Q: The target is a universal stress protein from Halobacteriales: MKLLVGIDRSNRTKAVLETAIERATAMGDEITVAVVETDNGPPTDLLEQEVREFFSERSVDVSIRSLTGHAGSQLVELAEREEFDRVIIDGGRRSPLGKIQLADIAEFVLLNATMTVTLVR

The starting nanobody, numbered sequentially, is: QVQLVESGGGLVQAGGSLRLSCAASRSSISFFSMGWYRQAPGKQRELVADIASTGKTYYADSVKGRFTIARDNAKNTAYLQMNSLKPEDTAVYYCNAFDLSGDDNELWGQGTQVTVSS

Co-folded model of the target and the binder:
């Protein structure tokens, strides 16, 4: 299967990546990580470097993409365009006041995606 | 386990300077990216500056040339030097630490108020 993992910089990022690795290792899936720029957050190249190291330390192959603009629509559009079988994102319920996180857009992704969406809790 | 404590906020006239400190306890910051976010009333929290564990820095366009982020790993402290302050810089400033390799990915301080009067 082709897995698209959507992440931003949050206290949940490691949990999302570990869930994706566990599934991919068990099933032989291919992982693509989409590093998403959220409003008023750090540029994606900082998090991309951290993701590369994370996967390298675990000896797991990964493809990395950087997405800008509206995170939910960019994830769904990429997943459809490149025919991903599953989208994996954080399923958190609330964001801190004033910082938008990828988990805040999970409802958008669920409503608009045409493939299976996994919410990491 | 790691706790972040901000200090150095306060009231300052436009054109003035402040230096914020973010001290970490119980663990070295050497593996963390350290950053400062700010939030004005009724607005979303926004990134102001970030310094990676490697020393690479990032600044929001609105503060470039006026603010400088630094780290002192020996003191487990990150600093934000704020010069040429404007009323638009008025906000609560939050220290942030991020480490994808550790057990705690992202940590926040409780915030320090910066008020710039005209």
């Amino acid at each position: 299967m082709k897995l698209l993992v959507g992440i931003d910089r949050s206290n949940r990022t490691k949990a999302v990546l570990e869930t994706a690795i566990e599934r991919a290792t068990a099933m032989g899936d291919e992982i693509t990580v989409a590093v998403v720029e959220t409003d008023n957050g750090p540029p994606t190249d900082l998090l991309e470097q951290e993701v590369r190291e994370f996967f390298s330390e675990r000896s797991v192959d990964v493809s990395i993409r950087s997405l800008t603009g509206h995170a939910g629509s960019q994830l769904v559009e990429l997943a459809e365009r490149e025919e991903f079988d599953r989208v994996i994102i954080d399923g958190g319920r609330r964001s801190p006041l004033g910082k938008i996180q990828l988990a805040d857009i999970a409802e958008f992704v669920l409503l608009n995606a045409t493939m299976t969406v996994t919410l990491v809790r | 386990q790691v706790q972040l404590v901000e200090s150095g906020g306060g009231l300052v006239q436009a054109g003035g300077s402040l230096r914020l400190s973010c001290a970490a306890s119980r663990s070295s910051i050497s593996f963390f990216s350290m950053g400062w976010y700010r939030q004005a009333p009724g607005k979303q929290r926004e990134l102001v500056a970030d310094i990676a564990s490697t020393g690479k820095t990032y600044y929001a366009d609105s503060v470039k040339g006026r603010f400088t982020i630094a780290r002192d790993n020996a003191k487990n402290t990150a600093y934000l030097q704020m010069n040429s302050l404007k009323p638009e810089d008025t906000a609560v400033y939050y220290c942030n630490a991020f480490d994808l390799s550790g057990d705690d990915n992202e940590l926040w301080g409780q915030g320090t108020q910066v008020t710039v009067s005209s």

A: All structures and binding effects here are computed, not measured.

Q: Is the nanobody variant Ser33→Thr + Phe98→Leu a gain or a loss for binding?

A: A large predicted loss. Ser33 in CDR1 hydrogen-bonds to the target's Arg9 and Glu50, while Phe98 in CDR3 packs against its Arg9, Leu47 and Glu50. The variant has no reliable pose, so the starting design remains the template.

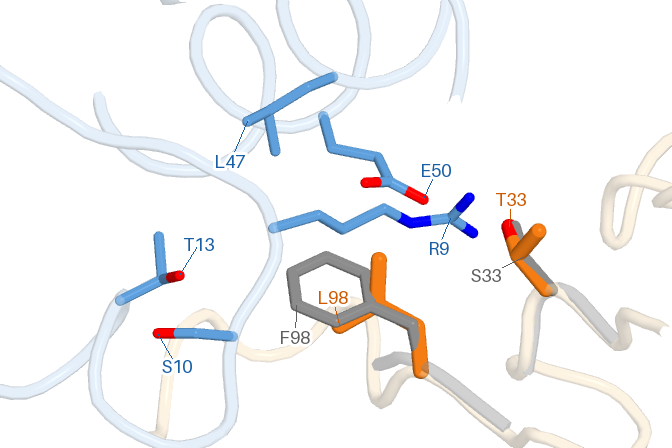
Phe98→Leu + Ser33→Thr overlaid on the earlier pose near target Arg9 and Glu50, with old side chains gray, new ones orange and target residues blue. Here and below, any dashes link polar atoms that lie close in one sampled model; only those that persist from model to model count as bonds in the text.

Q: What is the verdict on Tyr58→Trp + Phe98→Leu: help, hindrance or neither?

A: A severe hindrance, as modelled. Tyr58 in CDR2 rests on the target's Pro43, and the variant has no convincing placement. Leu98 recurs, hinting that leucine cannot replace the flat ring, though the partner mutations may contribute.

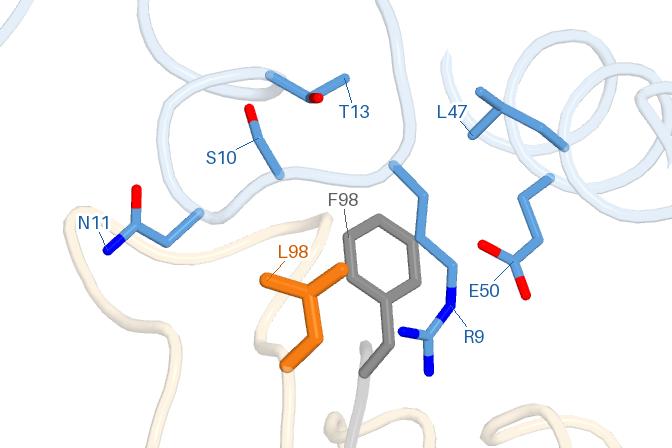
Phe98→Leu beside target Arg9, Leu47 and Glu50.

Q: Could Asp50→Val + Phe98→Ala weaken the interaction?

A: Yes, it is expected to weaken it greatly, and no dependable pose emerges. Valine cannot keep the salt bridge from CDR2's Asp50 to the target's Arg9, and alanine removes the ring against that same arginine. Either could be responsible.

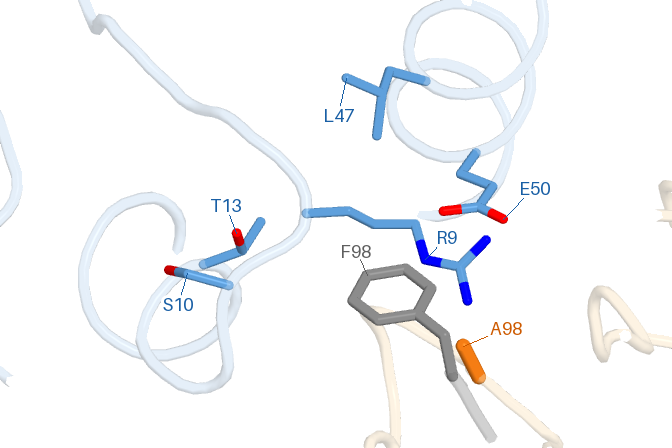
Phe98→Ala near target Arg9 and Leu47.

Q: Following Phe98→Gly + Leu100→Gln, how does binding compare with the template?

A: It is predicted to be far worse, with the pose uncertain. Leu100 in CDR3 nestles among the target's Thr13, Lys14, Glu50, Val51 and Phe54. Making it polar while deleting the Phe98 side chain probably strips away much of the hydrophobic contact.

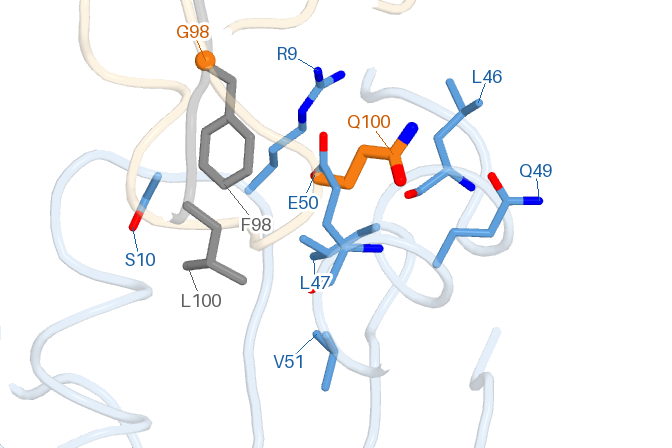
Leu100→Gln + Phe98→Gly overlaid on the earlier pose near target Arg9, Glu50 and Val51.

Q: Is Lys56→Leu + Phe98→Tyr bad news for binding?

A: Neither good nor bad, by prediction. Tyr98 keeps a ring against the target's Arg9 and Glu50 and hydrogen-bonds to its Ser10 backbone. In CDR2, Leu56 gives up lysine's salt bridge to target Asp45. Gains and losses may cancel, and the template stays.

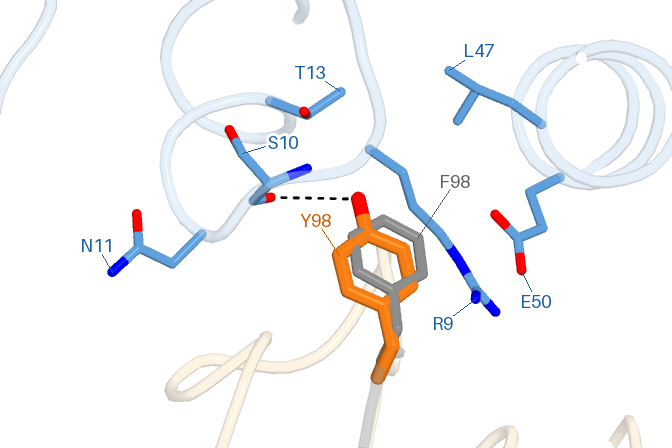
Phe98→Tyr beside target Arg9, Ser10 and Glu50.

Q: Is Asp99→Ser + Ser101→Lys a gain or a loss?

A: A predicted gain, and this becomes the template. In CDR3, Ser101 only grazed the target's Lys14, whereas Lys101 forms a salt bridge with its Glu57. Ser99 brushes target Glu50, where aspartate had no steady contact. Shedding a negative charge and adding a positive one plausibly suits this acidic patch.

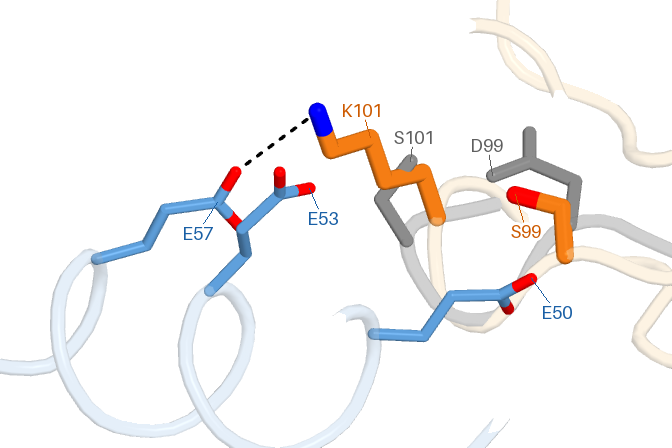
Ser101→Lys + Asp99→Ser near target Glu50, Glu53 and Glu57.

Q: Does Thr54→Asn + Asn105→Thr help, hinder or do neither?

A: It helps in the model, and both mutations carry forward. CDR2 position 54 has no steady contact either way. In CDR3, Thr105 still packs on the target's Asn11 but loses asparagine's hydrogen bonds to the backbone of target Ser10, Thr13 and Lys14. Framework residues Tyr37 and Arg45 gain contacts, but these shifts do not clearly explain the improvement.

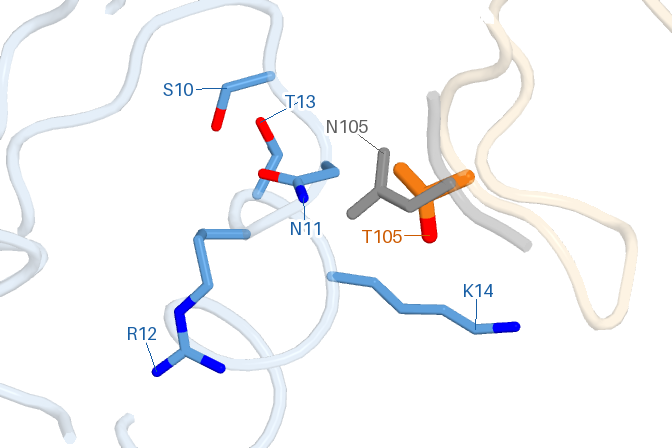
Asn105→Thr beside target Ser10, Asn11 and Lys14.

Q: Could Ser99→Arg + Thr105→Asn weaken binding?

A: Yes, the prediction is weaker, so neither is kept. Arg99 only skims the target's Glu50, as serine did, forming no salt bridge. Asn105 trades packing on target Asn11 for a glancing touch of Lys14, and the framework loses contacts with target Asn40. A nearby opposite charge apparently guarantees nothing.

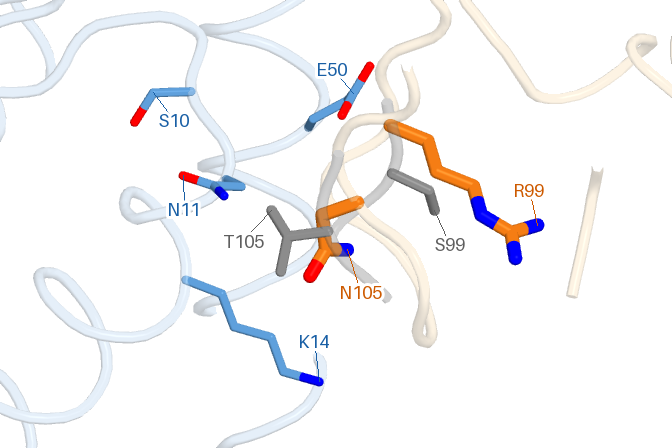
Thr105→Asn + Ser99→Arg near target Asn11, Lys14 and Glu50.

Q: With Leu100→Asn + Glu106→Leu, how does the binder compare with the template?

A: Its computed binding is much poorer, without a trustworthy pose. Asparagine puts a polar amide where Leu100 packs between target helices. Leucine cannot reproduce the salt bridge from CDR3's Glu106 to the target's Lys99, and may disturb its hydrogen bond to target Asn11.

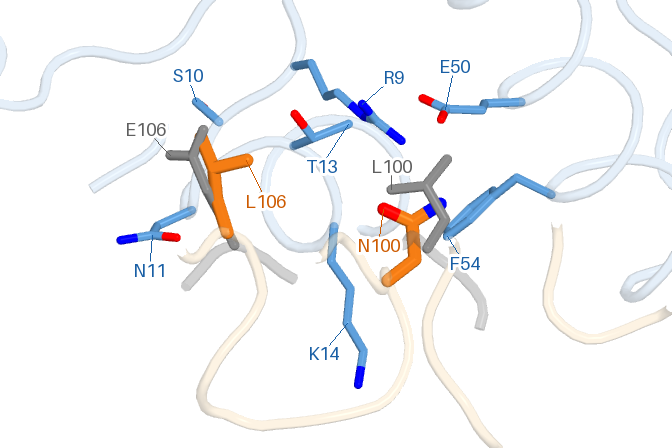
Leu100→Asn + Glu106→Leu near target Asn11, Lys14 and Phe54.

Q: Is Phe98→Met + Leu100→Thr bad news?

A: Yes, very bad in the prediction, which settles on no clear pose. Flexible methionine replaces the ring against the target's Arg9, Thr13 and Leu47, while threonine is shorter and more polar than Leu100. Both probably fill their sites less well.

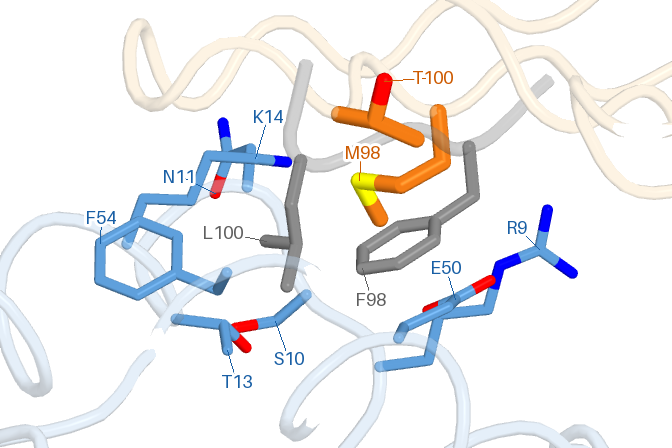
Phe98→Met + Leu100→Thr near target Arg9, Thr13 and Phe54.

Q: Is Phe98→Met + Thr105→Ser a gain or a loss?

A: A heavy predicted loss, with no credible pose even though Leu100 is intact. Serine removes just a methyl group beside the target's Asn11, so the missing ring at 98 is the likelier cause.

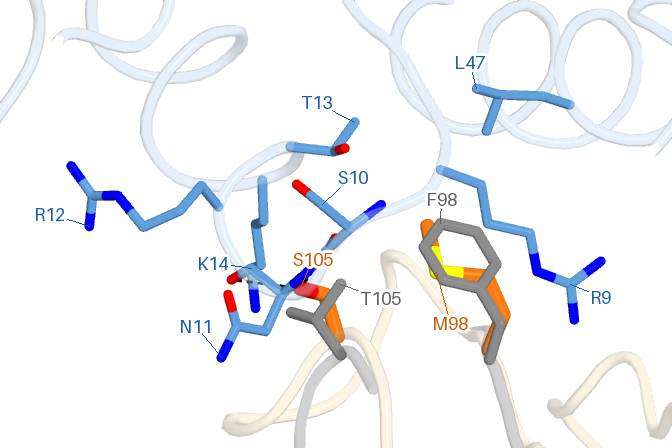
Phe98→Met + Thr105→Ser near target Arg9, Asn11 and Leu47.

Q: What is the verdict on Tyr58→Ser + Leu100→Val?

A: A major hindrance, as computed. Ser58 still touches the target's Pro43, with a much smaller side chain. Val100 retains target Thr13, Glu50 and Phe54 and adds a backbone hydrogen bond to Glu50, but no longer reaches Lys14 or Val51. Hydrophobicity without leucine's length may be insufficient, though Ser58 could share the blame.

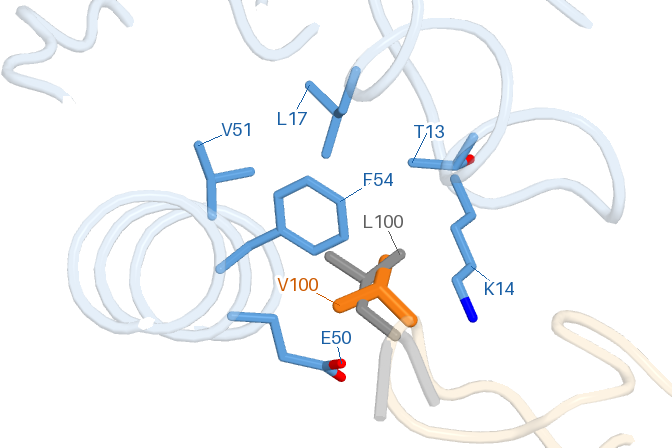
Leu100→Val among target Thr13, Lys14, Val51 and Phe54.

Q: Could Gly102→Ser + Thr105→Asn weaken the interaction?

A: Unlikely; predicted binding stays similar, and the template is unchanged. CDR3 position 102 hydrogen-bonds to the target's Lys14 through its backbone, which serine can also do. Asn105 regains hydrogen bonds to the backbone of target Ser10 and Lys14, and binder Asp103 pairs with that lysine, yet these extras bring no net benefit.

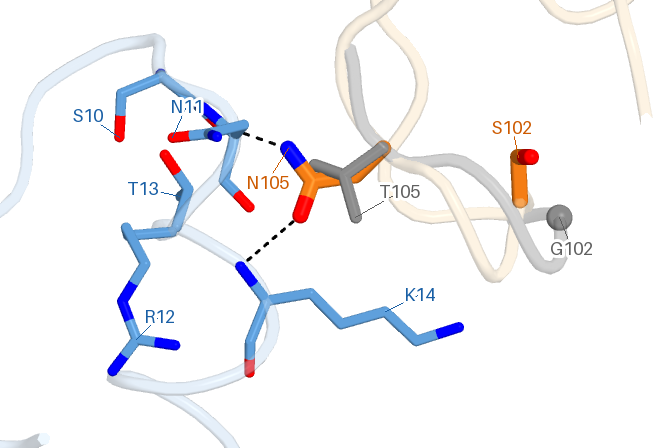
Thr105→Asn + Gly102→Ser beside target Ser10, Asn11 and Lys14.

Q: How does Thr105→Val + Glu106→Val compare with the template?

A: It is modelled to bind worse. Both valines pack on the target's Asn11, but position 106 loses its hydrogen bond to that residue's backbone and its salt bridge to target Lys99. Several framework contacts also vanish. This polar loop seems to favor polar partners.

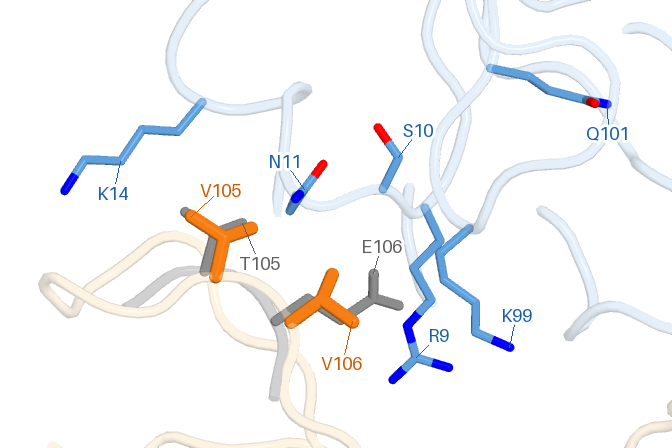
Glu106→Val + Thr105→Val near target Ser10, Asn11 and Lys99.

Q: Is Ala52→Gly + Tyr58→Lys bad news?

A: No, the prediction is good news, and this is the new template. Lys58 keeps tyrosine's packing on the target's Pro43 while adding a salt bridge to its Glu37 and a hydrogen bond to its Gly41 backbone. A long chain with a charged tip can serve all three. Gly52 in CDR2 just grazes target Leu46, which binder Asn54 now packs against, and binder Ser99 hydrogen-bonds to target Glu50.

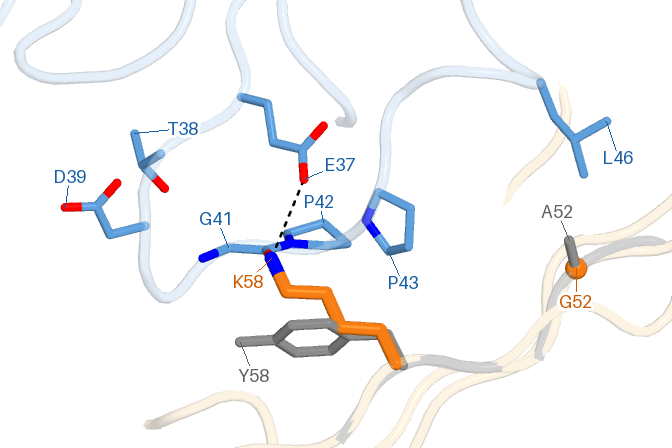
Tyr58→Lys + Ala52→Gly near target Glu37, Gly41 and Pro43, with the old binder overlaid on the new pose.

Q: Is Phe98→Asp + Glu106→Leu a gain or a loss?

A: A steep predicted loss, leaving the pose unresolved. Aspartate might in principle pair with the target's Arg9, but it lacks the ring that covers that residue and target Leu47. Leu106 also removes a polar group beside target Ser10 and Asn11.

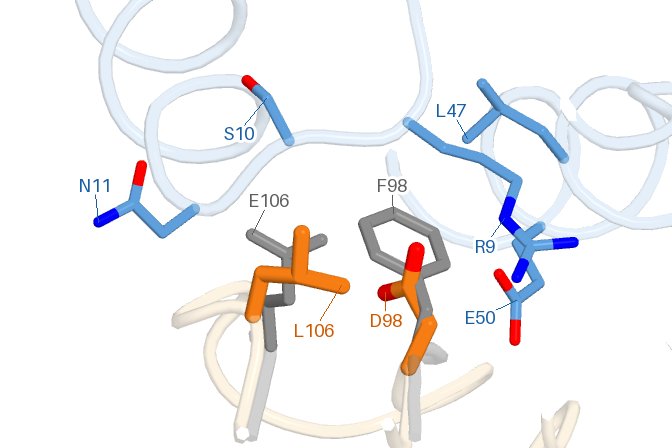
Phe98→Asp + Glu106→Leu overlaid on the earlier pose near target Arg9, Asn11 and Leu47.

Q: Does Ser53→Phe + Leu100→Asn help or hinder?

A: It is expected to hinder badly, and no firm pose is found. Ser53 in CDR2 only skims the target's Leu46, and phenylalanine might crowd that spot. Asn100 again replaces the leucine lodged against target Thr13, Leu47 and Val51, making it the stronger suspect.

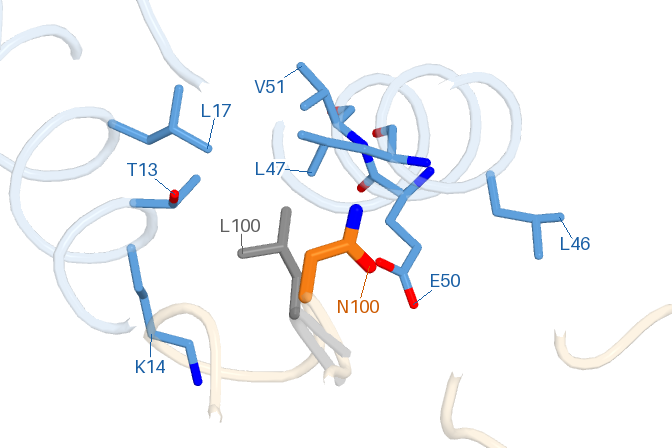
Leu100→Asn overlaid on the earlier pose among target Thr13, Leu47 and Val51.

Q: Could Ser28→Thr + Lys58→Tyr weaken binding?

A: Yes, predicted binding weakens, so the template stands. Tyr58 keeps the target's Pro43 but loses the bonds to its Glu37 and Gly41. CDR1 position 28 makes no steady contact either way, which suggests that Lys58 supplied much of the earlier gain.

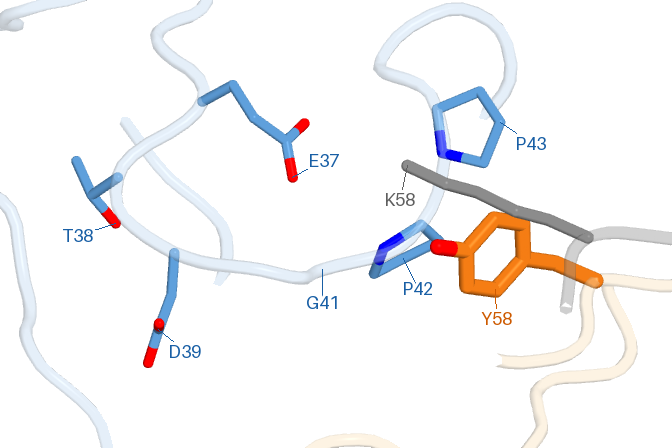
Lys58→Tyr beside target Glu37, Gly41 and Pro43.

Q: Which design is best overall?

A: The one carrying Ala52→Gly + Thr54→Asn + Tyr58→Lys + Asp99→Ser + Ser101→Lys + Asn105→Thr. It has a confidently modelled interface and is predicted to bind far better than the start: QVQLVESGGGLVQAGGSLRLSCAASRSSISFFSMGWYRQAPGKQRELVADIGSNGKTKYADSVKGRFTIARDNAKNTAYLQMNSLKPEDTAVYYCNAFSLKGDDTELWGQGTQVTVSS

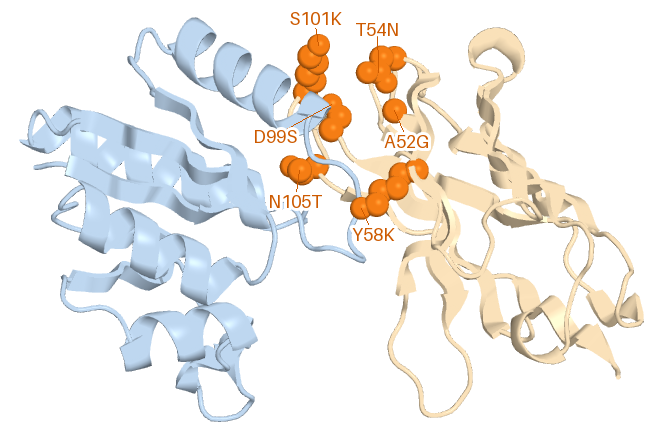
The final complex, with the target pale blue, the binder pale orange and changed side chains as orange spheres.

Q: What does this target want from a binder?

A: The predictions favor two hydrophobic anchors in CDR3: an aromatic ring at 98 against the target's Arg9 and Leu47, and leucine at 100 between its helices. Every variant that removes either fares far worse, although each carries a second mutation.

Around them, the predictions favor complementary charges: Lys58 for the target's Glu37, Lys101 for its acidic patch (Glu53 in the final model), and Asp50 for its Arg9. Small, polar Ser99 suits target Glu50, and Glu106 suits the loop at target Asn11, while positions 102 and 105 seem more tolerant. They argue against non-aromatic residues at 98, shorter or polar ones at 100, and hydrophobic ones at 106.